Designing a nanobody against the antirestriction protein ArdA

A tryptophan on a beta strand is the landmark of this site on the target, an ArdA family antirestriction protein from Enterobacteriaceae. Around it lie acidic side chains, two tyrosines and a loop bearing a leucine. The binder is a nanobody of 125 residues.

Target sequence: MHTVTTPAVYVGTYHKYNCGSLAGQWLDVTDFDDEAEFYAACRALHADEAEPELMFQDNEGFPSDMASECHINWAFVEAFKSAEENHQAVVGGLYRRLRF

Starting nanobody: QVQLVESGGGSVQAGGSLRLSCAASGNTDDISVMGWFRQGPGKEREGVASIFRRSGNTYYTDSVKGRFTISQDNAKNTIYLQMNSLKPEDTAMYFCAGKLKRFGTNPVDSEADYWGRGTQVTVSS

This is the structural model for those sequences.
């Protein structure tokens, strides 16, 4: 079975990186309603820092150049979410037609 | 559970080289990043280098850039630290560390999930 890899990033900070720490956490970027909510969750991961400078140290499910150490192409994230929703809507619509 | 076992430490003259190994065993499929830390005499433990298992992305503390190279052999669940141009200030106990791939929005509370026992590196002038 072939599965689609959902876009995700490993969220660290430049401060912790410069201290040599591995501290960070994976976030599924599609779990968030919008970009602001995503960045708020990233900052909450590093609540021990007053103004964390976020560092995306690894990622998966992004095409080349759609994610970098300091930037996430949010247009890609929204396109991915729309494609998943459209697929589900099509399947759901077909189901309703077959069922009375 | 994951076990991490370091090897390759020893004594060397300044300017010399050593290669450290860290073999991971147990439930290693969930490890997402591994790295090396060190603790010198009377100093706090500091990170040295790390490598993300799937992507191969590497990171280094400034004091070792250009001298140390982290690498991995995923078939053997092993990471390496090639240490060249060693200086007396590199003298430390070197620890292998690993962090599991976990998703979550709770604040980060640890540098790593698993630690090795360490291997001593001593660089004499």
């Amino acid at each position: 079975m072939h599965t689609v890899t959902t876009p995700a990033v490993y969220v660290g900070t430049y401060h912790k990186y410069n201290c040599g720490s591995l501290a960070g956490q994976w976030l599924d970027v599609t779990d968030f309603d919008d970009e602001a909510e995503f960045y708020a969750a990233c900052r909450a991961l590093h609540a021990d820092e007053a103004e964390p400078e976020l560092m995306f140290q690894d990622n998966e499910g992004f095409p080349s150049d759609m994610a970098s150490e300091c930037h996430i192409n949010w247009a890609f994230v929204e396109a991915f979410k729309s494609a998943e929703e459209n697929h589900q809507a099509v399947v759901g619509g077909l189901y309703r037609r077959l069922r009375f | 559970q994951v076990q991490l076992v370091e090897s390759g430490g020893g004594s060397v003259q300044a300017g010399g080289s050593l290669r450290l190994s860290c073999a991971a065993s147990g439930n290693t499929d969930d490890i997402s990043v591994m790295g090396w830390f060190r603790q010198g005499p009377g100093k706090e433990r500091e990170g040295v280098a790390s490598i993300f298992r799937r992507s191969g992305n590497t990171y280094y503390t400034d004091s070792v850039k250009g001298r140390f190279t982290i690498s991995q052999d995923n078939a053997k669940n092993t990471i390496y630290l090639q240490m060249n141009s060693l200086k007396p200030e590199d003298t430390a106990m070197y620890f292998c560390a690993g962090k599991l791939k976990r998703f979550g929005t709770n604040p980060v509370d640890s540098e790593a999930d698993y630690w090795g026992r360490g291997t001593q590196v001593t660089v004499s002038s």

Every structure and every verdict on binding here comes from computing the interface, not from measurement. Residues are numbered sequentially along each chain, not by an antibody scheme.

At the start, the nanobody's second binding loop, CDR2, meets target Tyr10, Tyr17, Gln57 and Asp58. Its third, CDR3, follows the target from Ser21 to Asp28, pairing backbone to backbone with the landmark, Trp26. Each trial alters the template, meaning the best design so far. Changes come in pairs, so their separate effects can only be inferred.

1. The first trial combines S32D in CDR1 with Y59H in CDR2. Binder Ser32 grazes target Trp26, while binder Tyr59 lies against target Tyr17, Met55 and Gln57, hydrogen bonding to the Gln57 backbone. Predicted binding is improved, and both changes enter the template. The aspartate rests against Trp26 and hydrogen bonds to it, and the histidine keeps the tyrosine's contacts except Met55. Elsewhere, binder Val33 reaches target Leu22, and binder Asn57 bonds to target Asp58. A polar partner for the tryptophan may help, though either change could be responsible.

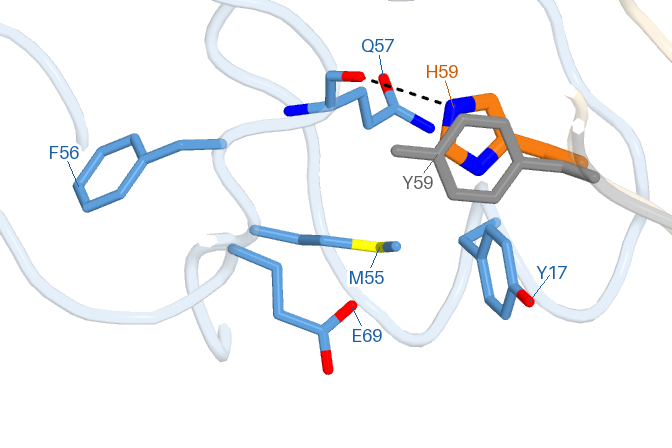
Y59H beside target Tyr17, Met55 and Gln57, with the old side chain gray, the new one orange and target residues blue. In every panel, a dashed line is a polar contact in that particular model; the text follows the consensus of the predictions, so the two can differ.

2. K101H and G104S both fall in CDR3. Binder Lys101 leans on target Trp26 and forms a salt bridge with target Glu60, and binder Gly104 pairs with the Trp26 backbone. Predicted binding is greatly reduced, so the template stands. The histidine keeps Trp26 but loses Glu60, while the serine keeps the backbone bond and touches target Gln25. Binder Arg102 loses its own backbone bond to Trp26. The lost salt bridge may matter, or a side chain in place of glycine may strain the loop.

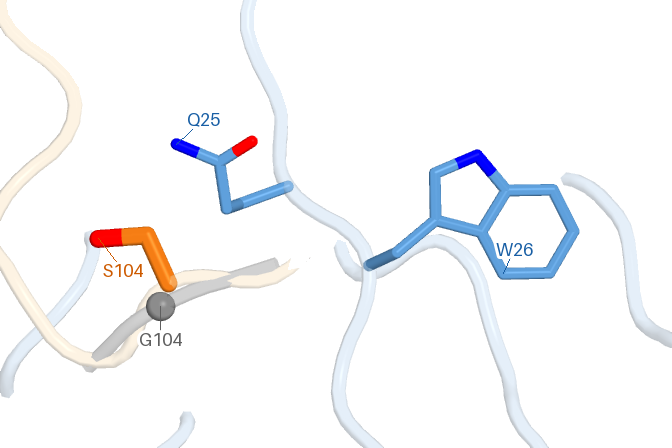
G104S next to target Gln25 and Trp26.

3. Next come V33L in CDR1 and N106K in CDR3. The valine contacts target Leu22, and the asparagine only brushes target Gln25 and Leu45. The pair improves predicted binding and is carried forward. Binder Leu33 spans target Tyr10 and Leu22, whereas the lysine stays peripheral. Hydrogen bonds also appear from binder His59 to target Tyr17 and from binder Glu111 to the target Leu22 backbone. The longer leucine probably covers the hydrophobic patch more fully.

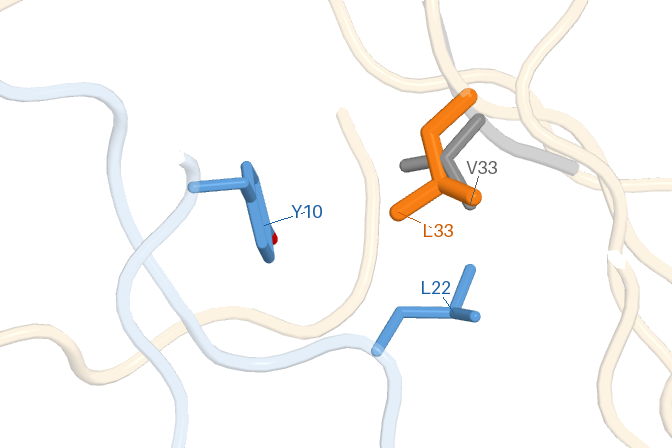
V33L with target Tyr10 and Leu22.

4. R54Y and S55D alter neighbors in CDR2. Binder Arg54 forms salt bridges with target Asp58 and Glu60 and bonds to the target Asn59 backbone, while binder Ser55 hydrogen bonds to Asp58. The result is a large reduction in predicted binding, and neither change is kept. The variant cannot be placed reliably on the target, so its contacts are unknown. Removing a positive charge and adding a negative one beside an acidic patch plausibly turns attraction into repulsion.

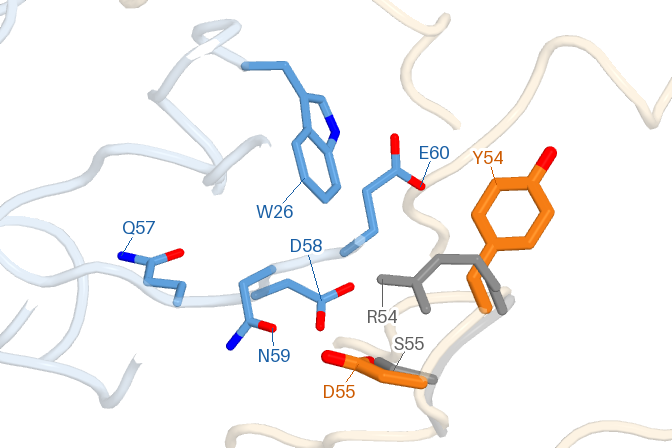
R54Y and S55D, laid onto the earlier design's pose, near target Asp58, Asn59 and Glu60.

5. This trial pairs L33I with F52T. The leucine covers target Tyr10 and Leu22, and the CDR2 phenylalanine sits among target Tyr10, Trp26, Gln57 and Asp58. Predicted binding is sharply reduced, and the template is retained. Isoleucine keeps the leucine's partners, but threonine only skims Gln57 and Asp58. Binder Lys99 also loses hydrogen bonds to Tyr10 and the Leu22 backbone. The likelier cause is the missing ring, since threonine is too short to reach the target's aromatic residues.

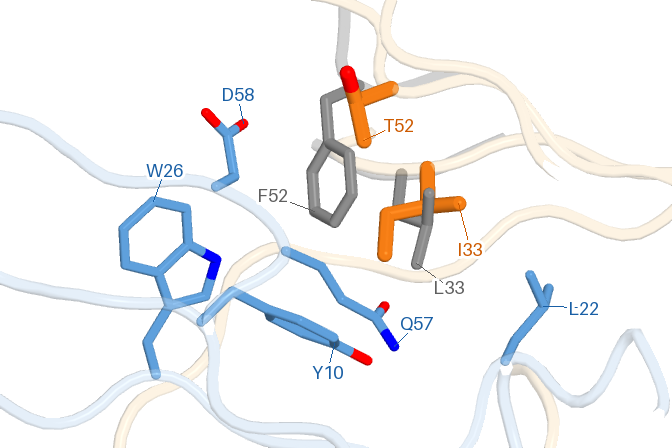
F52T and L33I among target Tyr10, Leu22, Trp26, Gln57 and Asp58.

6. L33I returns, again at target Tyr10 and Leu22, now with F103N in CDR3. Binder Phe103 lies across target Ala8, Trp26, Leu27 and Asp28. With predicted binding greatly reduced, the pair is dropped. The asparagine makes only glancing contact, and binder His59 shifts its hydrogen bonding from target Tyr17 to the target Gln57 backbone. A small amide probably cannot replace a broad nonpolar ring. Isoleucine keeps its contacts but, present in both this setback and the last, cannot be cleared.

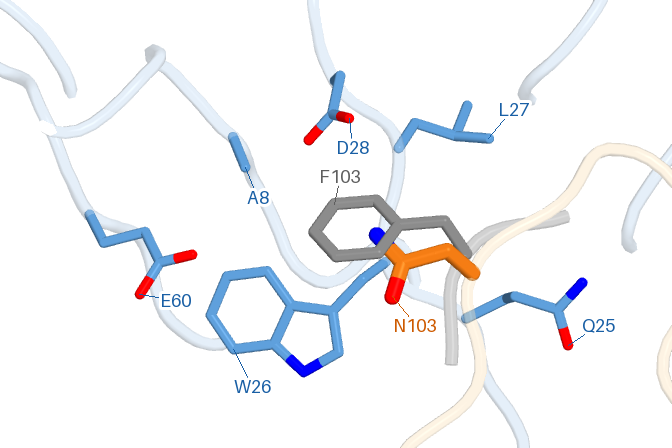
F103N beside target Ala8, Trp26, Leu27 and Asp28.

7. K99T and P107I change CDR3. Binder Lys99 hydrogen bonds to target Tyr10 and the backbone of target Leu22 and Gly24, while the proline lightly meets target Ala44 and Leu45. Predicted binding is much reduced, and the template stays. Threonine finds no lasting partner, although isoleucine gains contact with target Ala23, Gly24, Leu45 and His46. The added packing apparently cannot repay the loss of the lysine's long reach, and the proline may also have shaped the loop.

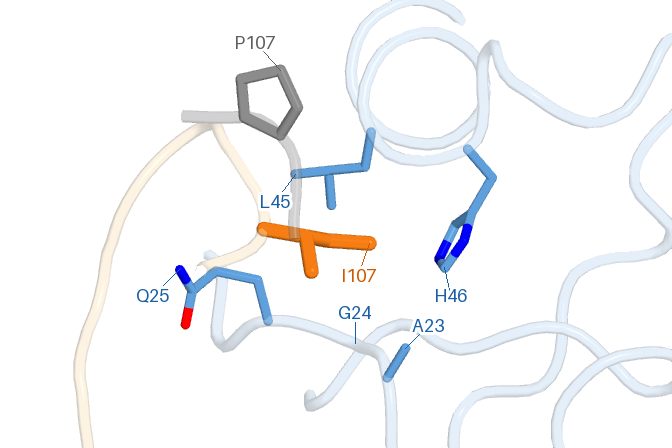
P107I near target Ala23, Gly24, Leu45 and His46, with the old binder laid onto the new pose.

8. K101H is now combined with V108I, also in CDR3. The lysine contacts target Trp26 and Glu60. The valine rests on target Ala23, Gly24 and Leu45, pairing with the Leu45 backbone. Predicted binding is improved, and this variant becomes the template. Isoleucine keeps those contacts and adds target Gln25 and His46, probably filling the space better. Histidine stays on Trp26 and this time hydrogen bonds to Glu60, although binder Asp32 and Arg102 lose their bonds to Trp26. Since histidine is acceptable here, G104S becomes the stronger suspect in trial 2.

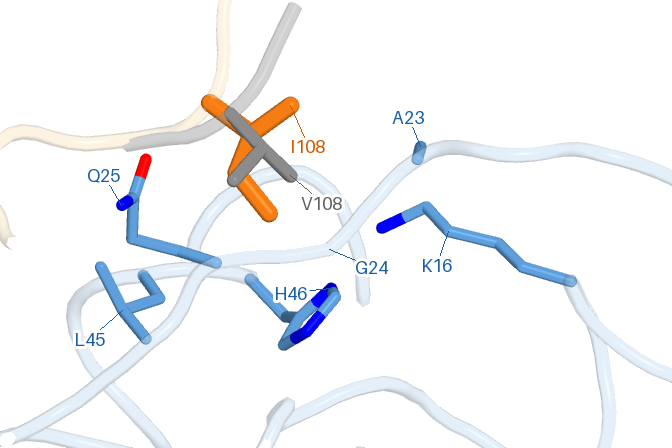
V108I among target Ala23, Gly24, Gln25, Leu45 and His46.

9. S50D and I108E follow. Binder Ser50, in CDR2, grazes target Leu22, and binder Ile108 sits between target Ala23 to Gln25 and target Leu45 and His46. Predicted binding is severely reduced, and both changes are discarded. No dependable model of the complex emerges. Burying a carboxylate means stripping away its water, which is probably costly at either of these largely nonpolar spots.

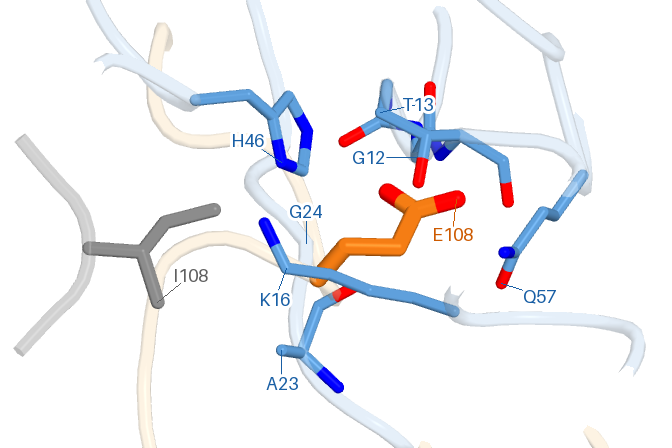
I108E, laid onto the earlier design's pose, near target Lys16, Ala23, Gly24 and His46.

10. G35D in CDR1 accompanies F103I. The glycine has marginal contact with target Leu22, and the phenylalanine covers target Ala8 and Trp26 to Asp28. Together they greatly reduce predicted binding and are left behind. The binder's placement is uncertain, so contacts cannot explain the result. Aspartate may crowd a position near Leu22, and branched isoleucine may substitute poorly for a flat ring.

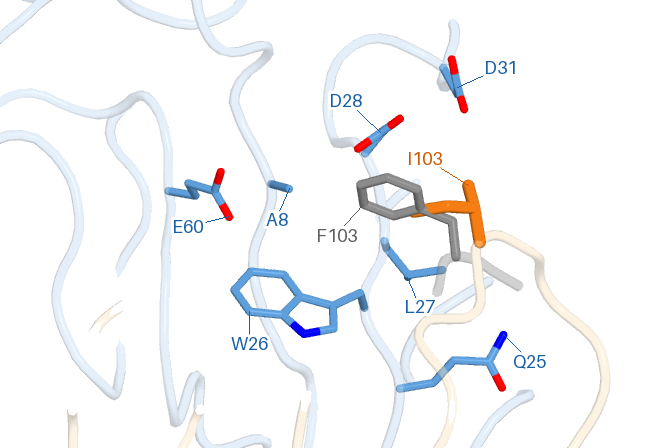
F103I with target Ala8, Trp26, Leu27 and Asp28.

11. H101R and F103G replace two binder residues that touch target Trp26. The histidine also bonds to target Glu60, and the phenylalanine extends to target Ala8, Leu27 and Asp28. Predicted binding is reduced, leaving the template in place. Arginine keeps Trp26 and makes a salt bridge with Glu60, but glycine scarcely reaches the strand, and binder Lys99 loses its hold on target Tyr10, Leu22 and Gly24. Favorable charge pairing may partly offset the missing ring.

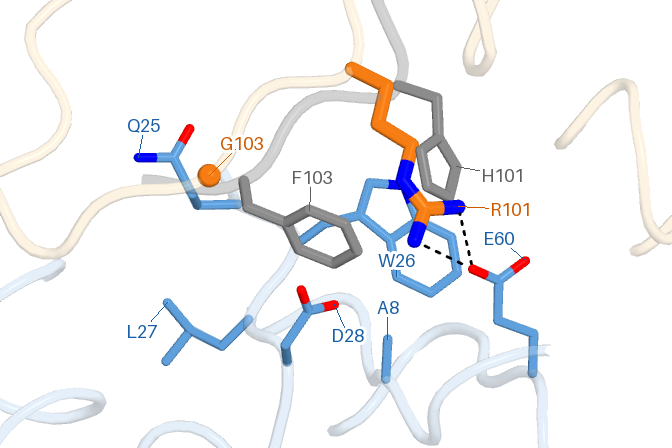
F103G and H101R near target Ala8, Trp26, Asp28 and Glu60.

12. The next pair is K99P and R102N, in CDR3. The lysine engages target Tyr10, Leu22 and Gly24, and the arginine's backbone bonds to target Gln25. A steep reduction in predicted binding follows, and neither is adopted. The prediction settles on no trustworthy arrangement. Proline cannot donate the lysine's hydrogen bonds and restricts the backbone, a reading consistent with trial 7, though losing the arginine could contribute.

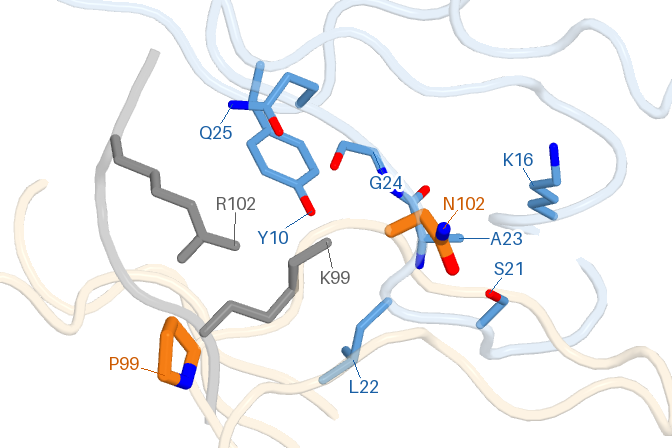
K99P and R102N, laid onto the earlier design's pose, beside target Tyr10, Leu22, Gly24 and Gln25.

13. F103T is tried with E111D. The phenylalanine lies over target Ala8 and the Trp26 strand, while the CDR3 glutamate touches and hydrogen bonds to target Ser21 and the Leu22 backbone. Predicted binding is strongly reduced, so the template holds. Threonine retains only Trp26. Aspartate still bonds to Ser21 and Leu22 but no longer nestles against them, and binder Lys99 loses its bond to target Tyr10. Both smaller side chains probably leave target surface uncovered.

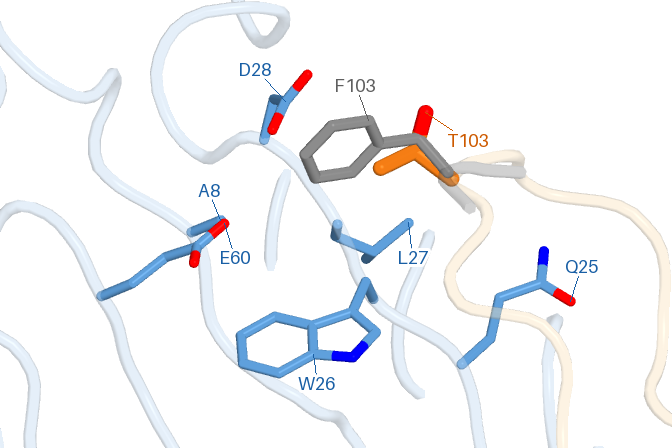
F103T alongside target Ala8, Trp26, Leu27 and Asp28.

14. L33A and I108T revisit two aliphatic positions. The leucine contacts target Tyr10 and Leu22, and the isoleucine target Ala23 to Gln25, Leu45 and His46. Predicted binding is reduced by a wide margin, and the pair is set aside. Alanine merely brushes Leu22, and threonine Gln25. Binder Phe52 also parts from target Trp26. Lost hydrophobic bulk is the likely reason, mirroring trials 3 and 8.

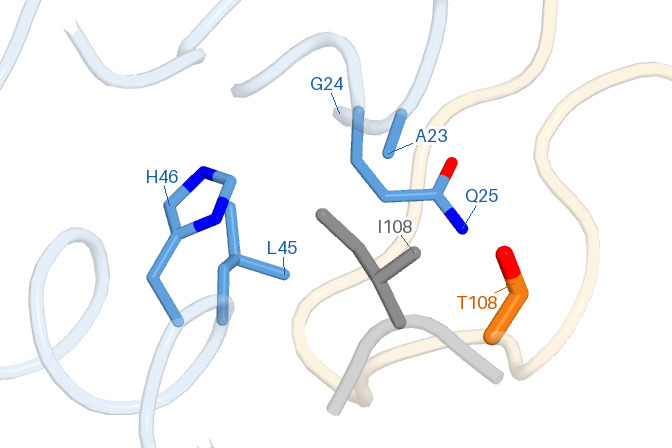
I108T near target Ala23, Gly24, Gln25, Leu45 and His46.

15. S50W joins F103N. The serine hardly meets target Leu22, whereas the phenylalanine spans target Ala8 and Trp26 to Asp28. Predicted binding is reduced, and the template remains. Tryptophan spreads over target Tyr17 and Gly20 to Leu22 and hydrogen bonds to target Gln57. Asparagine bonds to Asp28 but loses the ring's packing. The setback is milder than with F103N in trial 6, so the tryptophan may compensate in part, although the template and partner change both differ.

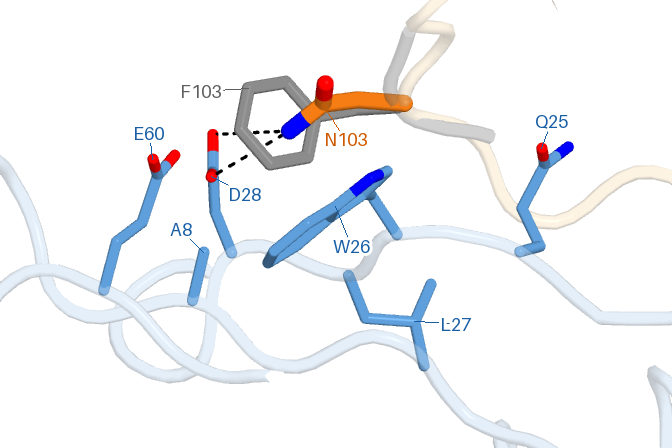
F103N near target Ala8, Gln25, Trp26 and Asp28.

16. S50I is paired with I108L. The serine sits at the edge of target Leu22, and the isoleucine bridges target Ala23 to Gln25, Leu45 and His46. Predicted binding is greatly reduced, and neither change is taken up. Binder Ile50 reaches target Tyr17, but binder Leu108 loses Leu45 and His46, including the backbone bond. Binder His59, His101 and Glu111 also lose hydrogen bonds. Branching close to the backbone may suit a nonpolar residue at position 108, though S50I may share the blame.

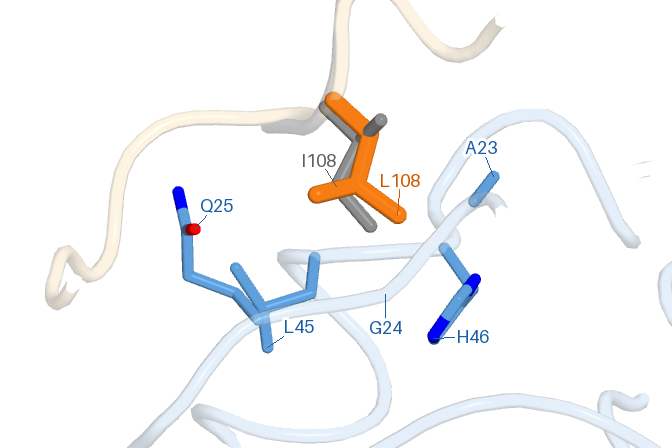
I108L with target Ala23, Gly24, Gln25, Leu45 and His46.

The best design is the template from trial 8, carrying S32D, V33L, Y59H, K101H, N106K and V108I. Its predicted binding is greatly improved over the start, and its interface is modelled with confidence.

Final nanobody: QVQLVESGGGSVQAGGSLRLSCAASGNTDDIDLMGWFRQGPGKEREGVASIFRRSGNTHYTDSVKGRFTISQDNAKNTIYLQMNSLKPEDTAMYFCAGKLHRFGTKPIDSEADYWGRGTQVTVSS

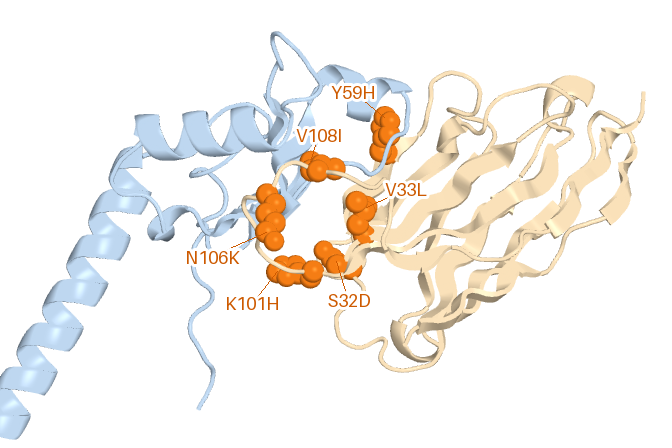
The whole final complex, with the target pale blue, the binder pale orange and side chains that differ from the start as orange spheres.

The predictions favor a binder that covers this target with well-fitted nonpolar side chains. Aromatic rings at binder positions 52 and 103 both meet target Trp26, leucine at 33 covers target Tyr10 and Leu22, and isoleucine at 108 reaches target Leu45 and His46. Polar contacts complete the fit: binder Lys99 bonds to target Tyr10 and Gly24, binder Glu111 to target Ser21, and binder His59 to target Tyr17. Target Asp58 and Glu60 appear to prefer positive or hydrogen-donating partners at binder positions 54, 55 and 101, while glycine at 104 suits backbone pairing with target Trp26.

With the caution that every change was tested in a pair, the predictions disfavor removing either ring, shortening binder Leu33 or Lys99, and putting a polar residue or leucine at 108. They also disfavor acidic residues at binder positions 35, 50 and 55, although aspartate at 32 is tolerated near target Asp58. New contacts elsewhere never make up, in these predictions, for the loss of binder Phe103 or Lys99.